Mutating an antibody Fv against an XRE family antidote protein

The target was an XRE family plasmid maintenance system antidote protein from Burkholderiaceae, or possibly one domain of it: MFDNHPGSNLKRLIDGKGITVKQAALEIGISHVMLYNIINAKSAITPEVAAQLELWCGDWTADVWLLVQSKHDLVKARPQAVLNKAEHDARQAAKETV

The starting antibody Fv had these variable domains: VH: QVQLQESGPGLVAPSQSLSITCTVSGFSLDFYLVNWVRQPPGKGLEWLGMIDFFDVTFYNSALKSRLSISKDNSKSQVFLKMNSLHTDDTARYYCARYRKLSLAYWGQGTTVTVSS VL: DIVLTQSPASLSASVGETVTITCRASGNIYNYLAWYQQKQGKSPQLLVYYANKLLDGVPSRFSGSGSGTQYSLKINSLQPDDFGSYYCQHNFAYPWTFGGGTKLEIK

Predicted starting complex, target first:
Amino acid sequence: MFDNHPGSNLKRLIDGKGITVKQAALEIGISHVMLYNIINAKSAITPEVAAQLELWCGDWTADVWLLVQSKHDLVKARPQAVLNKAEHDARQAAKETV
Amino acid sequence: QVQLQESGPGLVAPSQSLSITCTVSGFSLDFYLVNWVRQPPGKGLEWLGMIDFFDVTFYNSALKSRLSISKDNSKSQVFLKMNSLHTDDTARYYCARYRKLSLAYWGQGTTVTVSS
Amino acid sequence: DIVLTQSPASLSASVGETVTITCRASGNIYNYLAWYQQKQGKSPQLLVYYANKLLDGVPSRFSGSGSGTQYSLKINSLQPDDFGSYYCQHNFAYPWTFGGGTKLEIK
């Protein structure tokens, strides 16, 4: 029921209220473009947006919204961190040979 | 229809542990937050804690060392455990669902008496 | 911890009177305050959320107001069914806390 990003749950809540994304954006207090980007995982939920969602939804606290976003972001961040570490280690090894 | 129902031991001896089960229906623990609240006889309400759907817990500061909240989503159950019971822990224990920025749905509560 | 101080602790009033119950917070709670009614032997019931929003189905004679550290619940035209205890509760920061309660008795 809960998938891997907060935008899907946000869309589920909007559909459950029977309103459009445009109407939900108005109610939440963010732009239609911003809400659409969050739903499609193109933009992250910030603390400011999480607090707005808490007040709008009333079913999740702001910290829950942020935790869901952080878990999603971490799934994407770990592969790049492994690559960055490998590049750093290679640069350090090259300096030692020269 | 949203329902919460508490089930507990009734009578427990001091120094033992309390375990209470909240069985929920009409909503999923995958998406909703459950709180525990107690009320000693003739006294006010005391918030005990909350569990979110990632099993992150928040507790009353004074009771934190003795409390544990957990859940089993497949059974639609939330659990409260309290260790090292005192007679002052005699109370009616409620579970409640967070909604409308507040505790909108309550169980009927279960009374626990801590006595020799 | 944010402490909520309710006053009065108890109150007697006649049917038809208007009563006001207050809740003072030890720090700003930014309208993260709820009011609950508890009738003798029953579970609490939510009346007001976010300081001044009335839950659907609650009679319009109930109203919440306030901001910052000072909040009130007002009951206009008191009815016999309004007898019981009233609690405020904040959820601005953890831990969440309740006020000490106000017992309302009908004369």

The site comprised the helical residues E54, L55, D63, V64, L67, V68 and K71, together with F2 and a loop running from G58 to T61. Target residues carry no prefix; antibody residues carry H: (heavy) or L: (light) and are numbered sequentially along each chain. All structures and binding outcomes were computed, and none came from an assay. Each mutant was built on and compared with the best design so far, called the template.

The L:Y50→V mutant seemed, by prediction, to have about the same affinity as the template. In CDR-L2, the tyrosine had rested against L55, whereas valine only grazed L55 and C57. H:L101 lost its hold on G58, but new contacts elsewhere, including a salt bridge from H:R97 to D59, may have compensated. The template was kept.

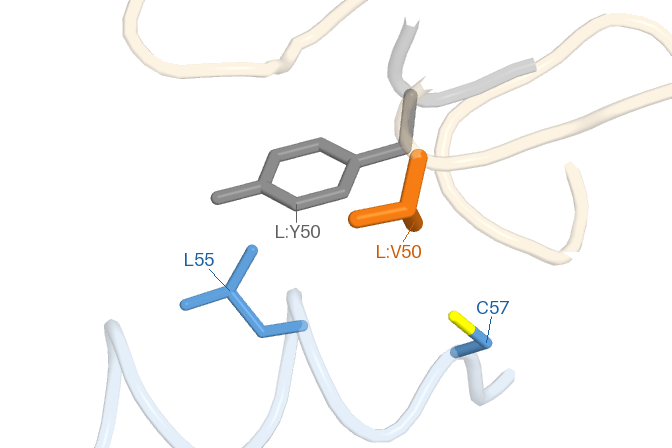
L:Y50→V beside L55 and C57, with the old side chain gray, the new one orange and target residues blue. Each close-up shows one of several predicted models, with close polar atoms joined by dashes; the text follows the consensus of the predictions, so the two can differ.

If the binder carried H:Y32→R and H:R99→A, its affinity was expected to rise. In CDR-H1, the tyrosine had lain against D59, and in CDR-H3 the arginine had formed a salt bridge with it. Both replacements merely brushed the target loop, and H:F53 lost contact with V68. These losses did not explain the gain, and neither mutation was tested alone. The pair entered the template.

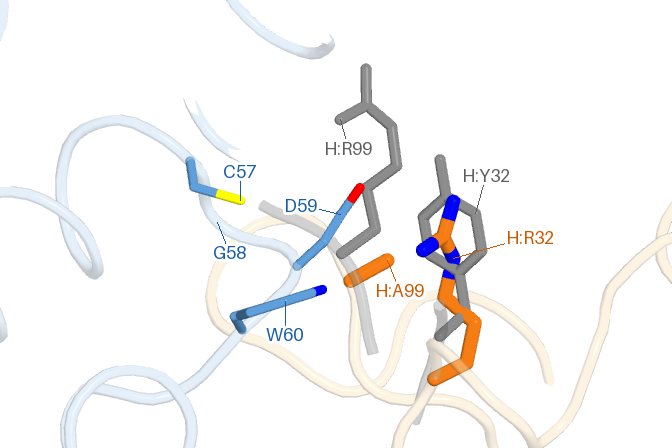
H:Y32→R and H:R99→A near C57, G58, D59 and W60.

Predicted engagement of the target by the H:Y98→R mutant waned sharply. This CDR-H3 tyrosine had lain across D59, W60 and T61, and with arginine the complex could not be modelled reliably. A positive charge near D59 was apparently no substitute for a broad, flat ring. The tyrosine stayed.

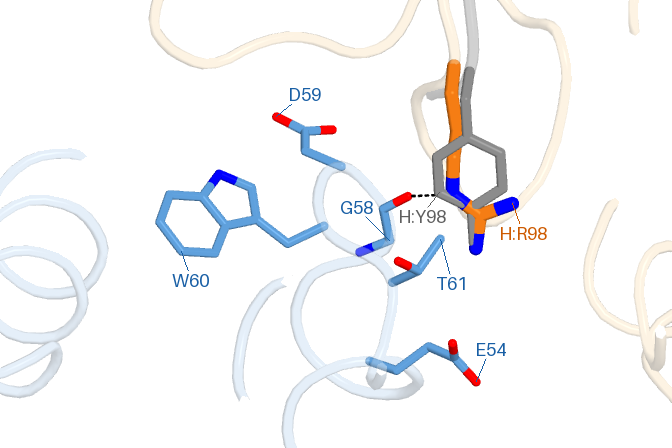
H:Y98→R with E54 and the G58–T61 loop.

For H:F54→Y with L:W96→N, the computed verdict was a large loss. In CDR-H2, tyrosine kept the phenylalanine's contacts with F2, L67, V68 and K71. In CDR-L3, asparagine lost the tryptophan's light touch on T61, and nearby L:Y94 no longer hydrogen-bonded to or rested on D63. The tryptophan may have supported its neighbor, although the added hydroxyl at H:54 could also have been costly. Neither mutation was kept.

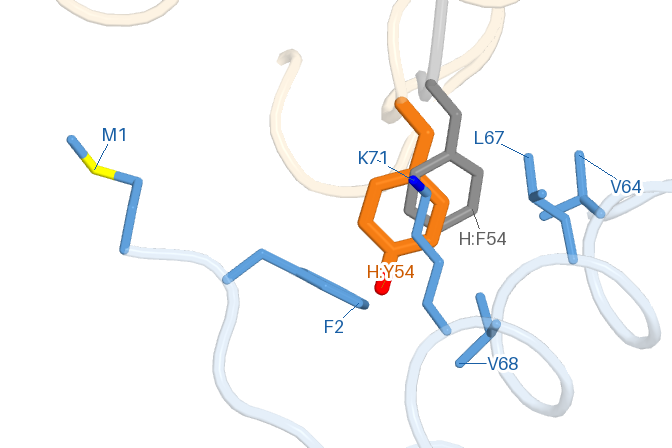
H:F54→Y among M1, F2, V64, L67, V68 and K71.

H:Y98→L was evaluated for its effect on binding, and the prediction was unfavorable. Leucine only skimmed G58, D59 and T61, without reaching W60. H:L101 gained T61 but lost L55, and a new salt bridge from H:R32 to D59 did not rescue the mutant, which was discarded. Hydrophobicity alone seemed insufficient at H:98.

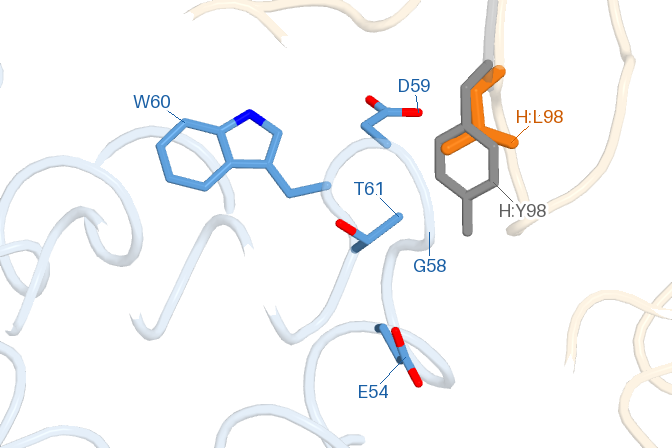
H:Y98→L with E54 and the G58–T61 loop.

Under H:Y98→Q and L:Y32→I, predicted binding was much worse. The mutations removed both the ring on the target loop and a CDR-L1 tyrosine that had hydrogen-bonded to E54 and lain against E54 and L55. No reliable pose emerged, and the pair was dropped. The result fitted the earlier losses at H:98, so the cost of changing L:Y32 remained unknown.

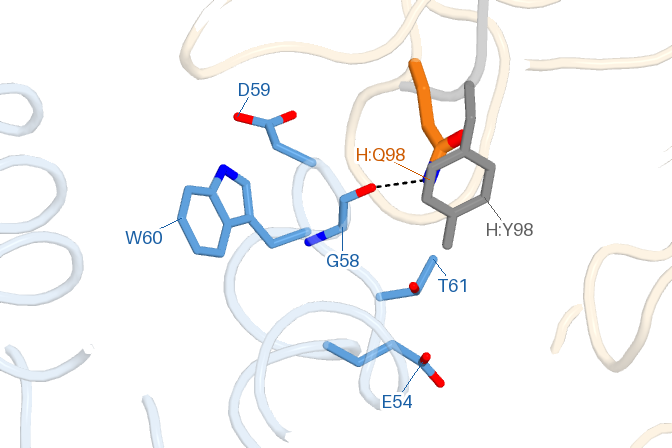
H:Y98→Q with E54 and the G58–T61 loop.

The H:F53→L mutant appeared to have a higher predicted affinity than the template. In CDR-H2, leucine preserved the phenylalanine's contacts with W60 and V64 and added F2. H:L33 also reached W60, although L:Y94 no longer nestled against D63. A smaller, branched side chain probably fitted this hydrophobic patch better. The mutant became the template.

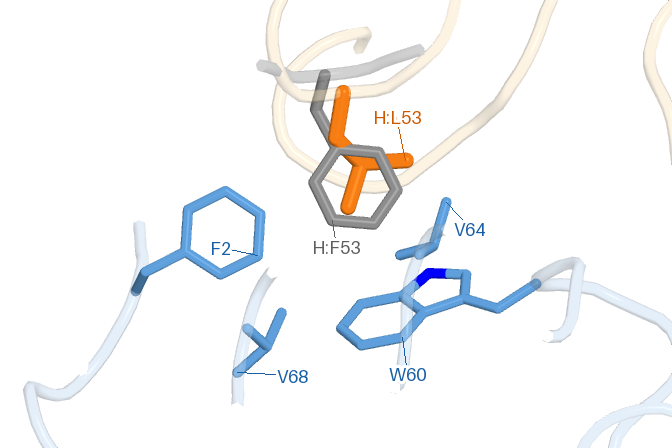
H:F53→L among F2, W60, V64 and V68.

With H:D52→L in the binder, affinity was expected to rise. This CDR-H2 aspartate had scarcely reached V64, whereas leucine settled against it. H:V56 now met L67, and H:F58 and L:Y94 met D63, while H:L33 lost W60. Removing a carboxylate from beside a nonpolar helix face, and from near the acidic D63, plausibly let the surfaces close together. The leucine was carried forward.

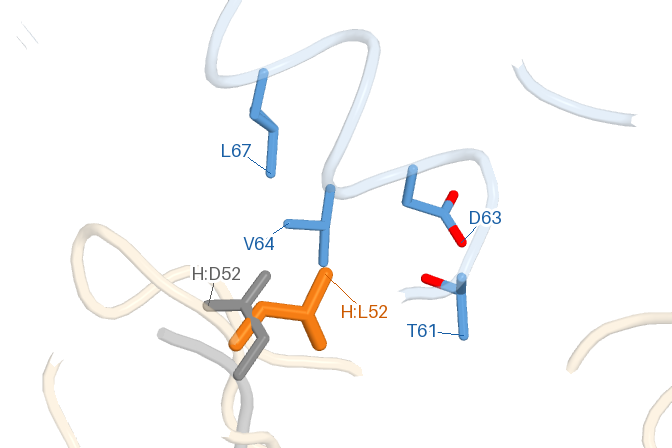
H:D52→L near T61, D63, V64 and L67.

Modelled engagement by the L:N31→K mutant persisted essentially unchanged. Neither residue made steady contact from this CDR-L1 position, so the added charge presumably had no partner. The asparagine stayed.

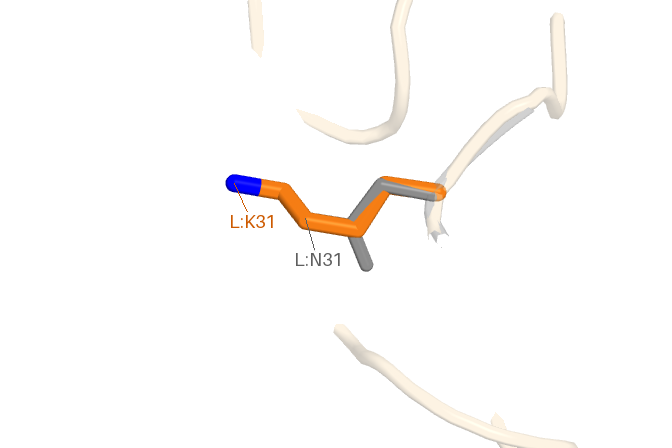
L:N31→K, with no target residue close enough to draw.

For H:F58→K with L:L55→M, the computed verdict was a gain. In CDR-H2, the phenylalanine had pressed against D63, which lysine only grazed. The CDR-L2 position made no steady contact before or after. Lysine may have suited the acidic surroundings, but no salt bridge appeared, and neither mutation could be credited separately. Both joined the template.

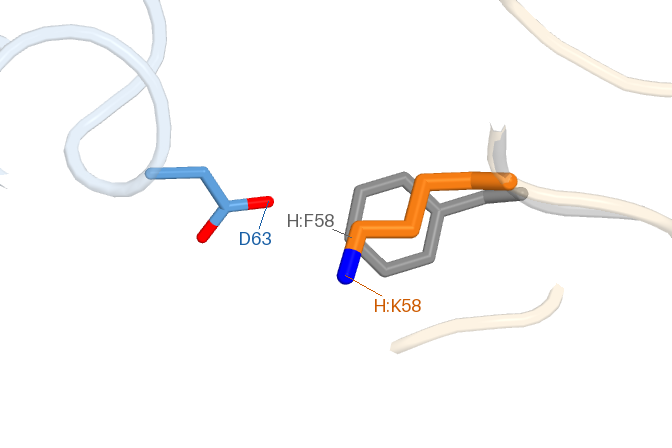
H:F58→K beside D63.

When H:L33→Q was evaluated, the predicted effect on binding was unfavorable. Glutamine kept this CDR-H1 leucine's contact with V64 and added hydrogen bonds to T61, including its backbone. Burying an amide requires stripping away its water, a cost those bonds may not have repaid. The leucine was retained.

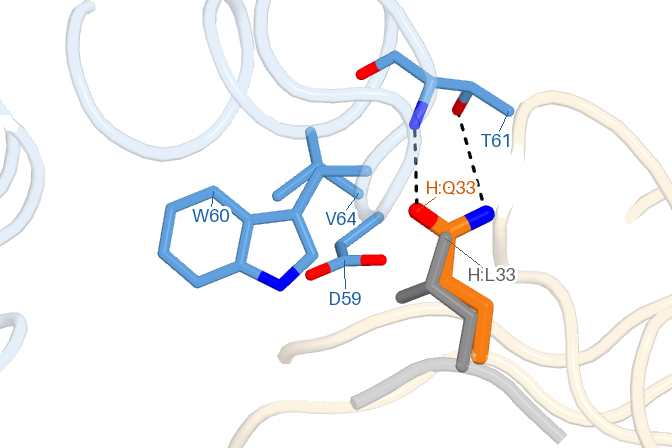
H:L33→Q near D59, W60, T61 and V64.

Under H:L52→V and H:Y98→S, binding was predicted to be far worse. The leucine had spanned V64 and L67, but the shorter valine reached only V64. Serine kept just a faint contact with D59, and H:L101 again traded L55 for T61. Losing the ring probably mattered, although the valine may have contributed. The template stood.

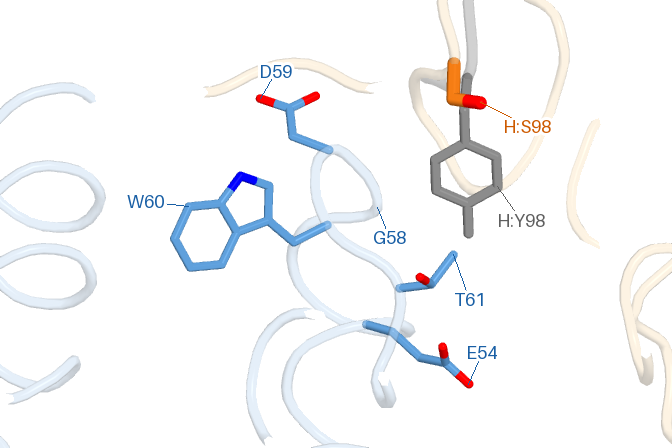
H:Y98→S with E54 and the G58–T61 loop.

The H:D55→G mutant seemed to match the template in computed affinity. Although it lay in CDR-H2, this position had no steady target contact as either aspartate or glycine, which may explain why its charge was dispensable. The mutation was not adopted.

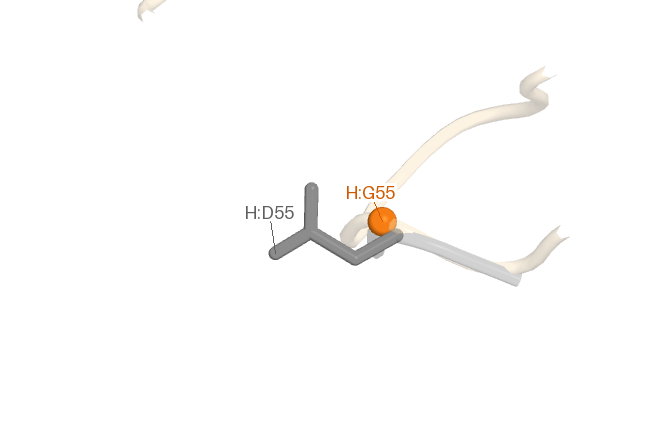
H:D55→G, with no target residue close enough to draw.

If the binder carried H:F31→W and H:D55→G, its affinity was expected to hold steady. In CDR-H1, tryptophan kept the contact with F2 and the backbone hydrogen bond to W60, and also leaned on W60. The glycine again made no steady contact and had been neutral alone, so the larger ring apparently offered no net benefit. The template was unchanged.

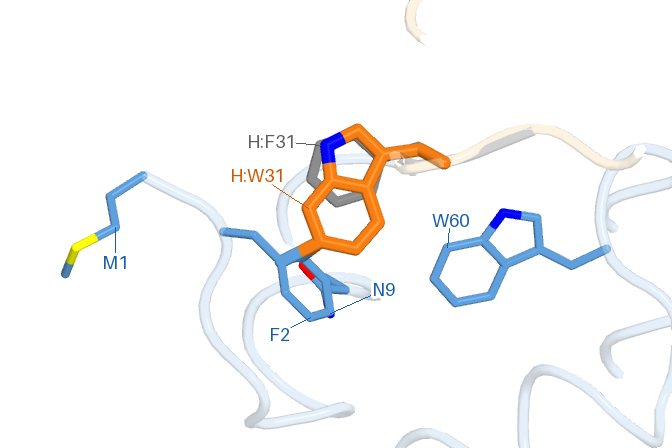
H:F31→W near M1, F2, N9 and W60.

Predicted engagement by the H:S102→G mutant remained about the same. Neither residue touched the target consistently from this CDR-H3 position, and any added flexibility seemed to matter little. The serine stayed.

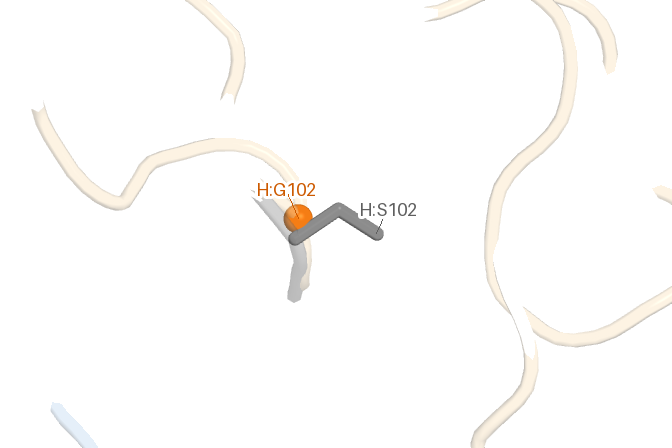
H:S102→G, with no target residue close enough to draw.

The best design carried H:Y32→R, H:D52→L, H:F53→L, H:F58→K, H:R99→A and L:L55→M. It was predicted to bind far better than the starting Fv, through a confidently modelled interface: VH: QVQLQESGPGLVAPSQSLSITCTVSGFSLDFRLVNWVRQPPGKGLEWLGMILLFDVTKYNSALKSRLSISKDNSKSQVFLKMNSLHTDDTARYYCARYAKLSLAYWGQGTTVTVSS VL: DIVLTQSPASLSASVGETVTITCRASGNIYNYLAWYQQKQGKSPQLLVYYANKLMDGVPSRFSGSGSGTQYSLKINSLQPDDFGSYYCQHNFAYPWTFGGGTKLEIK

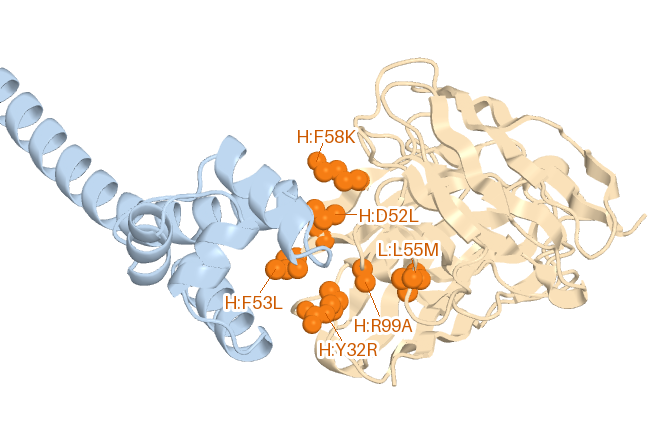
The final complex, with the target pale blue, the binder pale orange and side chains that differ from the start as orange spheres.

The predictions favored nonpolar coverage of F2, W60, V64, L67 and V68. Leucines at H:33, H:52 and H:53 converged on V64, flanked by aromatic rings at H:31 and H:54 and by H:V56 on L67. On the D59–T61 loop they favored tyrosine at H:98, where every replacement, alone or paired, fared worse. The best design also kept backbone hydrogen bonds from H:K100 and H:L101 to G58, tyrosine hydrogen bonds from L:Y32 to E54 and L:Y94 to D63, and L:W96 against T61.

The predictions argued against removing the H:98 ring, against charged or polar side chains beside V64, and against changing H:F54 and L:W96 together. A salt bridge to D59 was not required, and single mutations at positions out of contact with the target brought no predicted gain.